# Designing a nanobody against an EexN family lipoprotein from Flavobacteriales

The surface covered by this nanobody runs across helices and loops of the target, an EexN family lipoprotein from Flavobacteriales. It mixes tyrosines and other nonpolar side chains with several acidic ones, so a binder meets greasy patches and negative charge side by side. All the structures here are computed models, and the effects of the changes were likewise calculated from interface scores, not measured in an experiment.

Target sequence: MKFKLFSIFALAIFATSSCSDPDAWDDEKKQVLIDKCDTEIYDCDCYVKTTVEAFPKAQDYNKTLENESANADAVEAYYQKLDGCMTE

Starting nanobody sequence: QVQLVESGGGLVQAGGSLRLSCVVSGSFSKYKIMGWYRQAPGKQRELVAAITTFGATRYVDSVKGRFTISKDNAKKTVYLQMNSLKPEDTADYFCNLANMRNFGDQVWGQGTQVTVSS

Predicted complex (target, then binder):
């Protein structure tokens, strides 16, 4: 019993370490997108899905959008896809 | 800095029409969403209509078919054409610019009063 409990505790530590993958769209990063979305304007589930599809690596979202003028074509294409999430 | 100035409000009979204008001054390129909101006495401010720089629009159900949002990029102006006005449309109307990636980043106008008499 003590042996099994110790093993479970060790596995939980390893699991938390792997959750910091900068390329992964984890629940925390998706929640940041939701918090910045306006439900009066968008279907915010669509907004998140569209963002993840446009930027499969989460760190590429930040890198591309931190300098919109340097990435104008990619940024414009992304914003045009978001128009599809304006319901009604 | 960005400033918004609304005009075109006033008193109108039910069934009448008004056109609101919102003139934008300053550099506003990061604000991809332009909107009209309204606030009646004792009520929360609510969305009326929004338009993106790429032409998508959204309307609240109560104004669909009666109101039309549009823009003129050369004049830096956003319009709200209001037709078939009802007493329930009486409110202060506010122009708004919003950042498509962060709705906490917004600019508001001062408002223009619309009063619809029966």
């Amino acid at each position: 019993m003590k042996f099994k409990l110790f093993s479970i505790f060790a596995l939980a530590i390893f699991a938390t370490s792997s959750c910091s993958d900068p390329d992964a769209w984890d629940d925390e990063k998706k929640q940041v997108l939701i918090d910045k979305c306006d439900t009066e304007i968008y279907d915010c589930d669509c907004y998140v899905k569209t963002t993840v599809e446009a930027f499969p690596k989460a760190q590429d979202y930040n890198k591309t959008l931190e300098n919109e003028s340097a990435n104008a074509d990619a940024v414009e294409a992304y914003y045009q896809k978001l128009d599809g999430c304006m319901t009604e | 800095q960005v400033q918004l100035v609304e005009s075109g409000g006033g008193l109108v009979q039910a069934g009448g029409s008004l056109r609101l204008s919102c003139v934008v001054s300053g550099s506003f390129s990061k604000y991809k969403i332009m909107g009209w909101y309204r606030q009646a006495p004792g009520k929360q401010r609510e969305l009326v209509a929004a338009i993106t720089t790429f032409g998508a629009t959204r309307y609240v159900d109560s104004v669909k078919g009666r109101f039309t949002i549009s823009k003129d990029n050369a004049k830096k102006t956003v319009y709200l054409q209001m037709n078939s006005l009802k007493p329930e449309d009486t409110a202060d109307y506010f122009c708004n610019l919003a950042n498509m990636r962060n709705f906490g980043d917004q600019v508001w106008g001062q408002g223009t009063q619309v009063t619809v008499s029966s």

Residues are numbered sequentially along each chain as shown, not by an antibody numbering scheme.

In the starting model, three parts of the nanobody share the work. In CDR1, K32 sat against the target's Y79 and I33 against Y42. In CDR2, T52 hydrogen-bonded to D83 and also touched M86, F54 covered E76, Y79 and Q80, A56 lay on D83, and R58 reached the backbone of E40 and the side chain of I41. In CDR3, the backbone of M100 hydrogen-bonded to Y47, R101 formed a salt bridge with E68, and F103 paired backbone to backbone with K36 while its ring covered C37, D38, I41 and Y42. Two framework residues helped: L47 against E40 and I41, and K64 in a salt bridge with E88. This design was the first parent.

## 1. T52D and A56I

The first mutant carried two changes in CDR2, T52D and A56I. It was far inferior to the parent by the score, and the parent was kept. Both original residues lay against the target's D83, and T52 also hydrogen-bonded to it and touched M86. The mutant could not be placed reliably on the target, so no new contacts can be read. A likely factor is charge, since T52D sets a second acid facing D83, but the two changes were not tested apart.

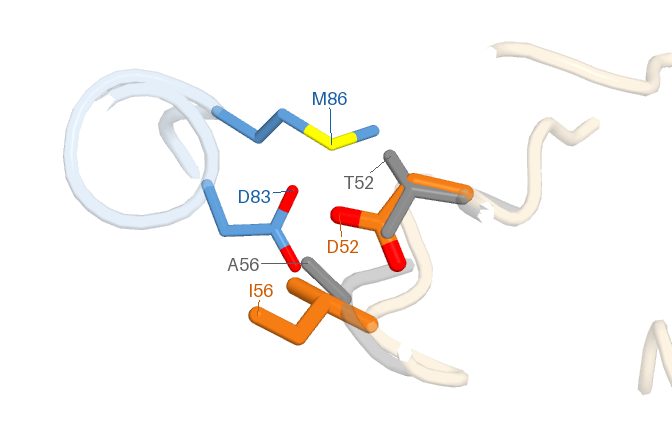
T52D and A56I, with the old side chains in gray, the new ones in orange and the target's D83 and M86 in blue, the mutant being laid onto the parent's pose. These views use one predicted model apiece and draw its polar contacts as dashes; some don't hold up in repeat predictions, and the text doesn't count them.

## 2. R58Y

The next mutant had a single change near the end of CDR2, R58Y. It underperformed the parent in silico and was not carried forward. R58 had hydrogen-bonded to the backbone of the target's E40 and rested on I41. Y58 gave up both contacts and lay against M86 instead. The probable cost was the polar contact, which the tyrosine did not replace.

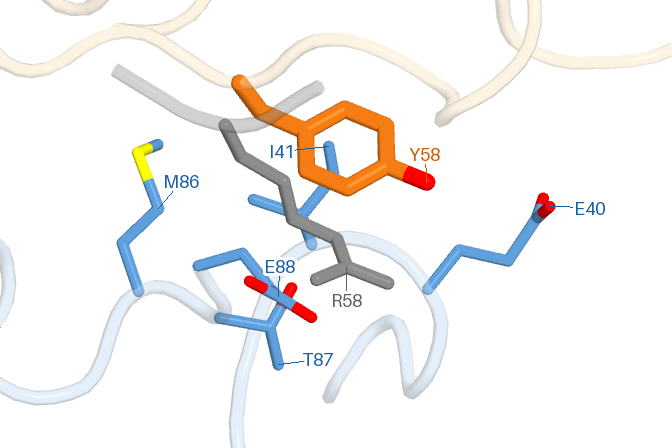
R58Y in close-up, with the target's E40, I41, M86, T87 and E88.

## 3. G55S and F103Y

This mutant paired G55S in CDR2 with F103Y in CDR3. The score put it level with the parent, which stayed in place. G55 had only grazed the target's D83, and S55 made no lasting contact. At 103 the backbone pairing with K36 survived, but the side chain now met K36 and D38 and no longer touched C37, I41 or Y42. The retained pairing and aromatic ring may explain why so little changed overall.

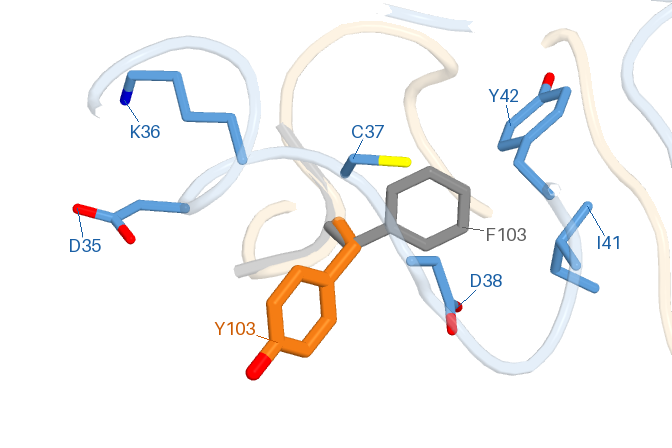
F103Y in close-up, with the target's D35, K36, C37, D38, I41 and Y42.

## 4. T57N and R58L

Two neighbors in CDR2 were changed together, T57N and R58L. The mutant was predicted to impair binding relative to the parent, so neither change was kept. T57 had been at the edge of the interface, brushing M86 and E88 of the target, and N57 brushed only M86. L58 kept R58's contact with I41 and added M86, but lost the hydrogen bond to the backbone of E40. Leucine's side chain cannot hydrogen-bond, which probably mattered, though the share owed to T57N is unknown.

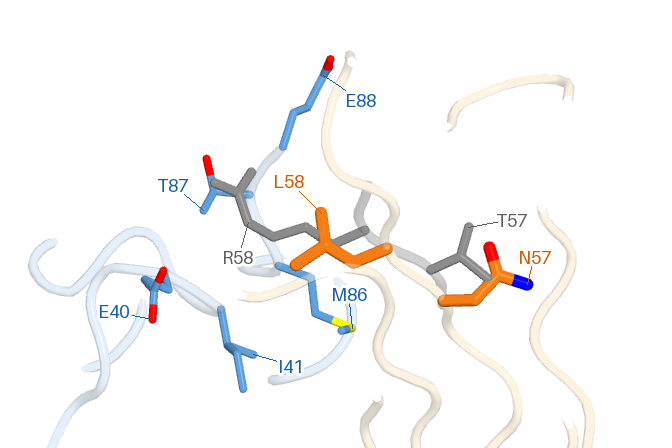
R58L and T57N in close-up, with the target's E40, I41, M86, T87 and E88.

## 5. I33W

In CDR1, the change was I33W. This mutant was inferior by a wide margin according to the score, and the parent remained. I33 had rested against the target's Y42. With W33 the model gave no dependable placement, so there is no new contact to compare. Tryptophan is much larger than isoleucine, and the likeliest reading is that the site has no room for it.

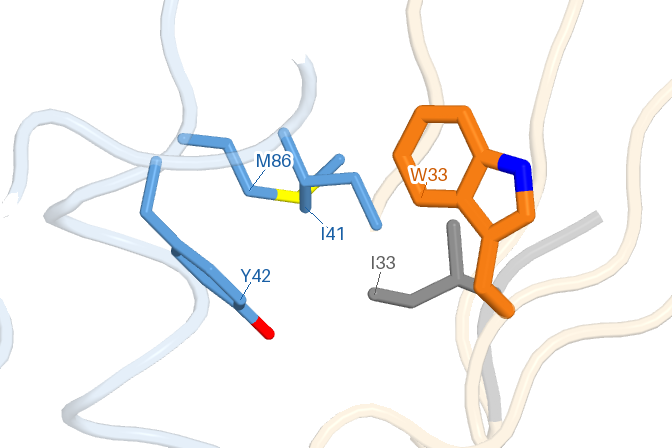
I33W in close-up, with the target's I41, Y42 and M86.

## 6. F28I and M100I

Here F28I in CDR1 was combined with M100I in CDR3. The mutant neither outperformed nor underperformed the parent in silico, and the parent was retained. Position 28 had no lasting contact with the target before or after. I100 kept the backbone hydrogen bond to Y47 and the contact with Y79, and also reached Y42 and L82. The contacts do not explain why this extra nonpolar contact brought no predicted gain.

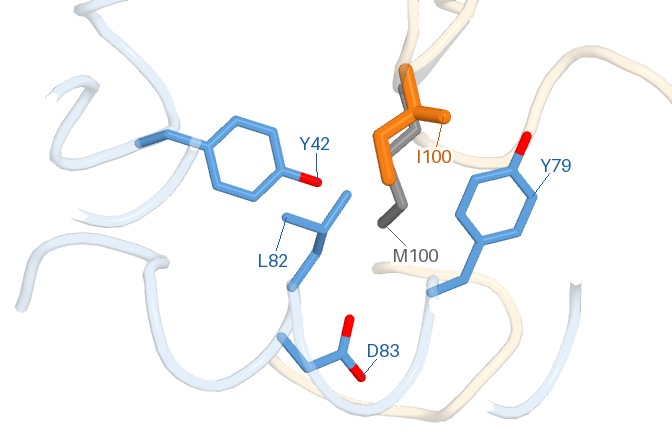
M100I in close-up, with the target's Y42, Y79, L82 and D83.

## 7. R58K and N102D

This mutant joined R58K in CDR2 to N102D in CDR3. It outperformed the parent in silico and became the new parent, with both changes carried forward. K58 preserved the arginine's hydrogen bond to the backbone of E40 and its contact with I41, while adding contact with E40 itself and a hydrogen bond to T87. N102 had only skimmed the target's K36, whereas D102 settled against it. Opposite charges at 102 and K36 offer a plausible reason, but the pair was scored together and neither change can claim the gain.

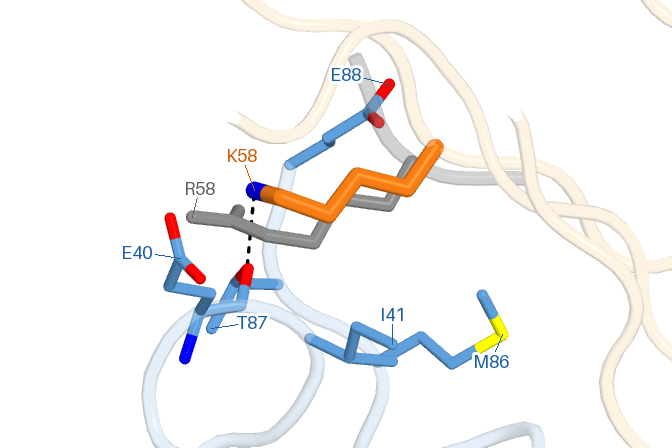
R58K in close-up, with the target's E40, I41, M86, T87 and E88.

## 8. T52N

On the new parent, T52N was made alone in CDR2. By the score this mutant was inferior, and T52 stayed. N52 held on to the hydrogen bond with the target's D83 but lost the contact with M86. Nearby, A56 came away from D83, and K58 lost both its hydrogen bond to the backbone of E40 and its contact with I41. Asparagine lacks threonine's methyl group, which may be why M86 was no longer covered.

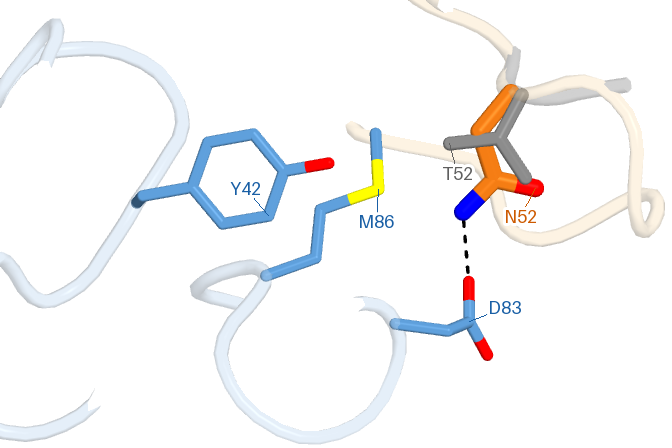
T52N in close-up, with the target's Y42, D83 and M86.

## 9. T52V and F54W

Two CDR2 positions were changed at once, T52V and F54W. The mutant was predicted to impair binding, and the parent was kept. V52 merely skimmed Y42 and D83 of the target. W54 stayed on Y79 and gained contact and a hydrogen bond with D83, but left E76 and Q80. K58 picked up a hydrogen bond to the backbone of T87, while R101 lost its contact with Y79. Valine's side chain cannot make the hydrogen bond that T52 made to D83, a likely part of the cost, though the effect of F54W cannot be separated.

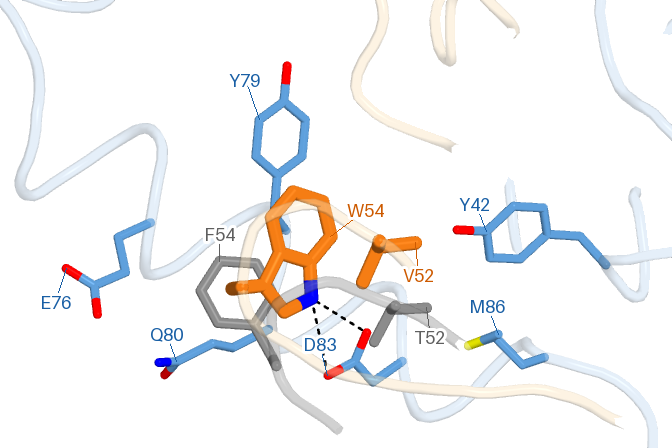
F54W and T52V in close-up, with the target's Y42, E76, Y79, Q80, D83 and M86.

## 10. T57F

The single change here was T57F, at the rim of CDR2. The score hardly distinguished this mutant from its parent, which was retained. F57 grazed the target's M86 much as T57 had, and the only other difference was a new hydrogen bond from the backbone of L47 to E40. A side chain with so little contact probably has little influence, even when it is large and aromatic.

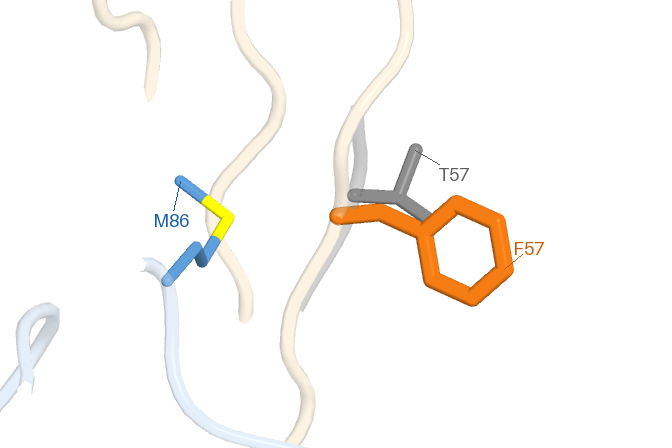
T57F in close-up, with the target's M86.

## 11. R101I

In CDR3, the change was R101I. In silico the mutant performed about as well as the parent, and R101 was kept. The arginine had bridged to the target's E68, hydrogen-bonded to Y79 and lain on L65 and Y79. I101 lost the two polar links but stayed on L65 and Y79 and added Y78, while F103 lost its contact with C37. Nonpolar contact may have offset the missing charge pairing.

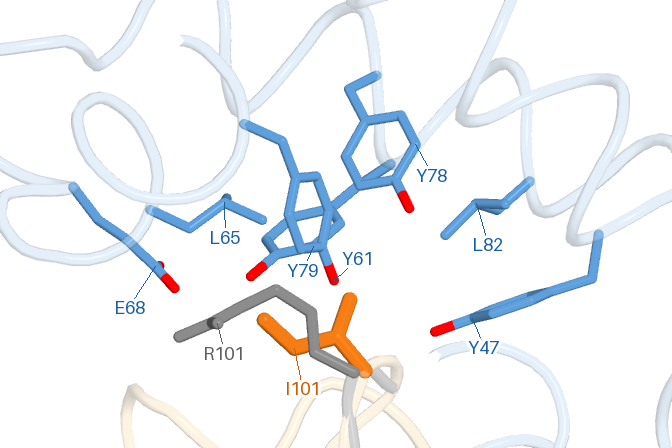
R101I in close-up, with the target's Y47, Y61, L65, E68, Y78, Y79 and L82.

## 12. T52Y

CDR2 position 52 was changed once more, this time to tyrosine, T52Y. The mutant was predicted to impair binding severely, and the parent did not change. T52's hydrogen bond to the target's D83 and its contact with M86 have no counterpart to compare, because the model did not settle on a trustworthy placement. The bulk of tyrosine is the probable obstacle where a small threonine had sat.

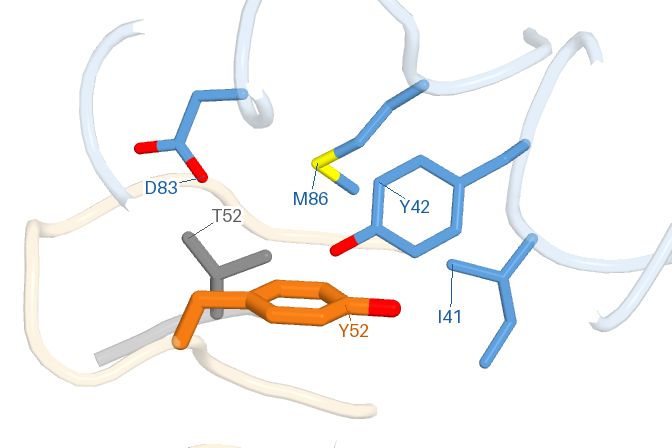
T52Y in close-up, with the target's I41, Y42, D83 and M86.

## 13. F54L and K58T

Another CDR2 pair followed, F54L and K58T. This mutant was superior by the score and became the new parent, keeping both changes. L54 covered the same E76, Y79 and Q80 as the phenylalanine. T58 gave up the link to the backbone of E40 but hydrogen-bonded to T87 and to its backbone, while touching I41 and M86. Elsewhere K32 formed a salt bridge with E68, I33 reached I41, and the backbone of L47 hydrogen-bonded to E40, while R101 lost Y79. Threonine is small yet both polar and nonpolar, which may suit the mixed surroundings of position 58, but the gain belongs to the pair.

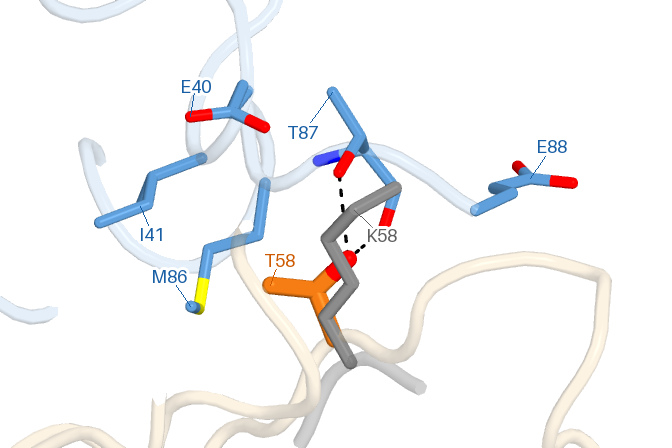
K58T in close-up, with the target's E40, I41, M86, T87 and E88.

## 14. A50L and R101G

This mutant combined A50L in CDR2 with R101G in CDR3. It underperformed the parent badly in silico and was dropped. A50 had touched the target's I41, while R101 had come to rest on L65 and hydrogen-bond to its backbone. No reliable placement emerged for the mutant. Glycine has no side chain to cover L65, one possible cause, but the added bulk at position 50 came with it and the two cannot be told apart.

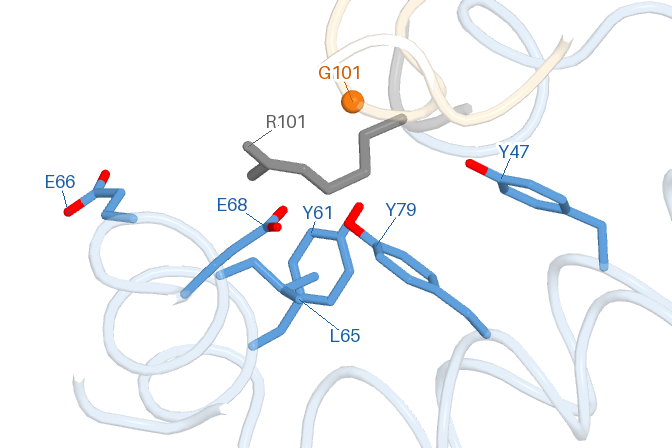
R101G in close-up, laid onto the parent's pose, with the target's Y47, Y61, L65, E66, E68 and Y79.

## 15. R101L

Position 101 was next changed on its own, R101L. The mutant was predicted to improve binding, and L101 went into the new parent. The arginine's hydrogen bond to the backbone of L65 was lost, but L101 stayed on L65 and also covered Y79. A nonpolar side chain probably suits these two neighbors better than a charged one. R101I had only matched an earlier parent, so side-chain shape or the changed surroundings may also count.

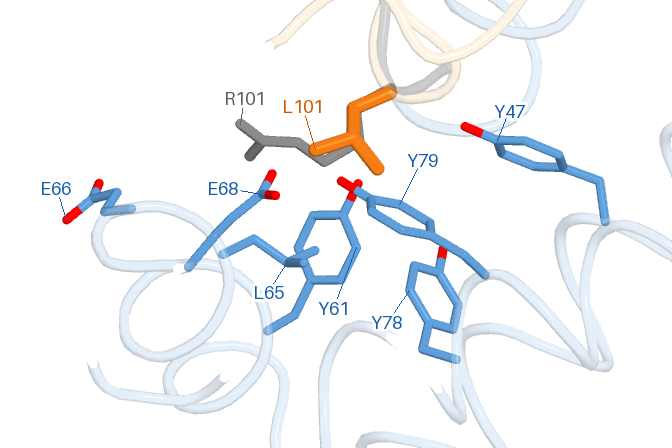
R101L in close-up, with the target's Y47, Y61, L65, E66, E68, Y78 and Y79.

## 16. L101Y

The same CDR3 position then received a tyrosine, L101Y. By the score this mutant was far inferior, and L101 was kept. Y101 gained much: a backbone hydrogen bond to the target's K36, hydrogen bonds to N62 and E66, and contact with Y61, N62, L65 and E66. F103 also met Y47. Yet Y101 left Y79, L47 lost I41, M100 lost Y42, and D102 lost K36. The larger side chain may have disturbed its neighbors, and its many new contacts did not make up for that in the prediction.

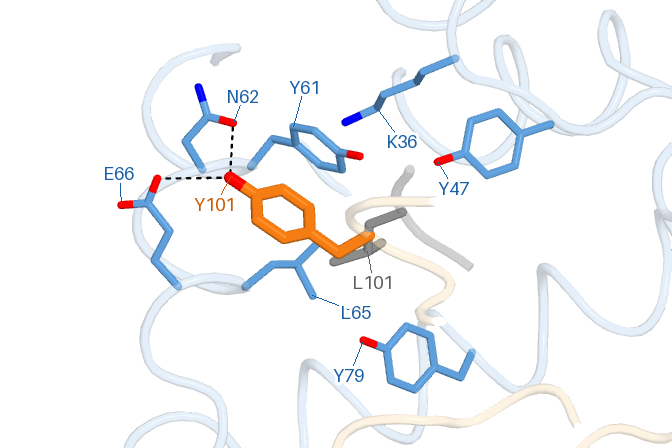
L101Y in close-up, with the target's K36, Y47, Y61, N62, L65, E66 and Y79.

## 17. I33W

I33W was now tried on the current parent, in which I33 touched both I41 and Y42 of the target. The mutant underperformed heavily in silico, and I33 stayed. The whole binder shifted in the model, W33 found no lasting contact, and L47 lost its backbone hydrogen bond to E40 along with its contacts to E40 and I41. As on the first parent, tryptophan's size is the likely problem.

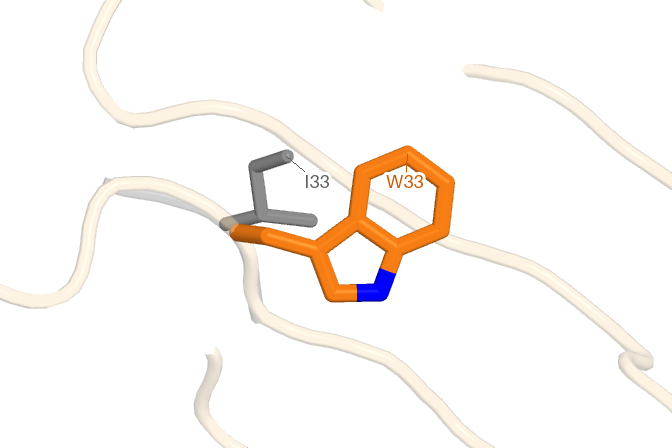
I33W in close-up, with the old binder laid onto the new pose and no target residue close enough to be drawn.

## 18. D102G

In CDR3, the change was D102G. It was predicted to impair binding strongly, so the aspartate remained. D102 had lain against the target's K36, and G102 met that residue only through a backbone hydrogen bond. Next door, F103 lost its backbone pairing with K36 and its contacts with D38 and I41. Losing the negative charge beside a lysine is a plausible part of the cost.

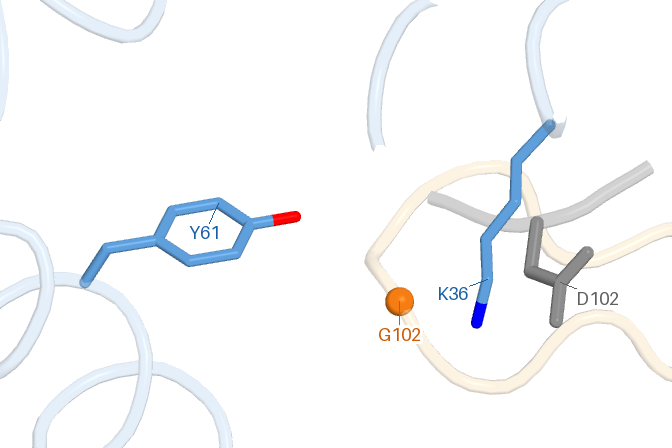
D102G in close-up, with the old binder laid onto the new pose and the target's K36 and Y61.

## 19. M100A

The change at CDR3 position 100 was M100A. This mutant outperformed its parent in silico and replaced it. The methionine had covered Y42, Y79 and L82 of the target, and A100 gave up all three while keeping the backbone hydrogen bond to Y47. A50 and T58 also lost their contacts with I41. The contacts lost do not explain the predicted gain, though they suggest that the long side chain was dispensable here.

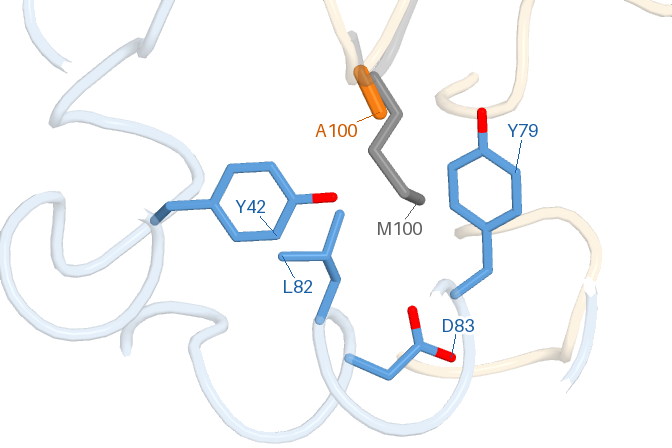
M100A in close-up, with the target's Y42, Y79, L82 and D83.

## The best design

The last parent was also the best design overall, and it was predicted to be far superior to the starting nanobody. It carries F54L, R58T, M100A, R101L and N102D.

Best nanobody sequence: QVQLVESGGGLVQAGGSLRLSCVVSGSFSKYKIMGWYRQAPGKQRELVAAITTLGATTYVDSVKGRFTISKDNAKKTVYLQMNSLKPEDTADYFCNLANALDFGDQVWGQGTQVTVSS

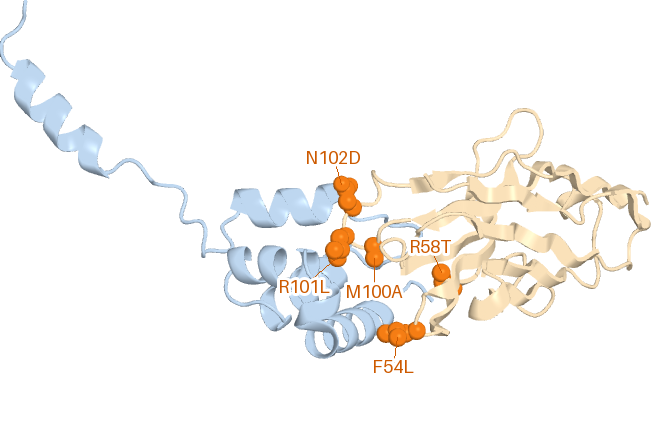
The whole final complex, with the target in pale blue, the binder in pale orange and the side chains that differ from the start shown as orange spheres.

## What this target wants from a binder

The predictions favor a small, polar residue at position 52 that can hydrogen-bond to the target's D83 and still touch M86. Threonine was never bettered there. Asparagine alone was worse and tyrosine alone far worse, while aspartate and valine failed to help in mutants that carried a second change.

Position 58 favors a side chain that can hydrogen-bond near E40 or T87. Lysine and then threonine arrived in improved pairs, whereas tyrosine alone, and leucine alongside T57N, scored worse. At position 54, leucine covered the same target residues as phenylalanine, but its own contribution was not isolated.

Isoleucine at 33 fits beside I41 and Y42, and tryptophan is best avoided, having been far worse on two different parents. At 101, leucine over L65 and Y79 is the favored choice. Isoleucine was neutral on an earlier parent, tyrosine was strongly unfavorable, and glycine was tested only with A50L.

An aspartate at 102 suits the target's K36, and glycine there was costly. Next to it, F103 anchors the loop through its backbone pairing with K36 and its broad nonpolar contact. Tyrosine at 103 was tolerated alongside G55S. At 100 the backbone link to Y47 persisted with methionine, isoleucine and alanine alike, and the small alanine scored best.

K32, L47 and K64 also contact the target in the final model, but they were never changed, so their importance is inferred from contacts alone. Position 57 matters less, since even phenylalanine made little difference. The broader lesson is to match charge and size to the immediate neighbors and not to chase contacts for their own sake: L101Y gained many and was predicted to be far worse, while M100A lost several and was predicted to be better.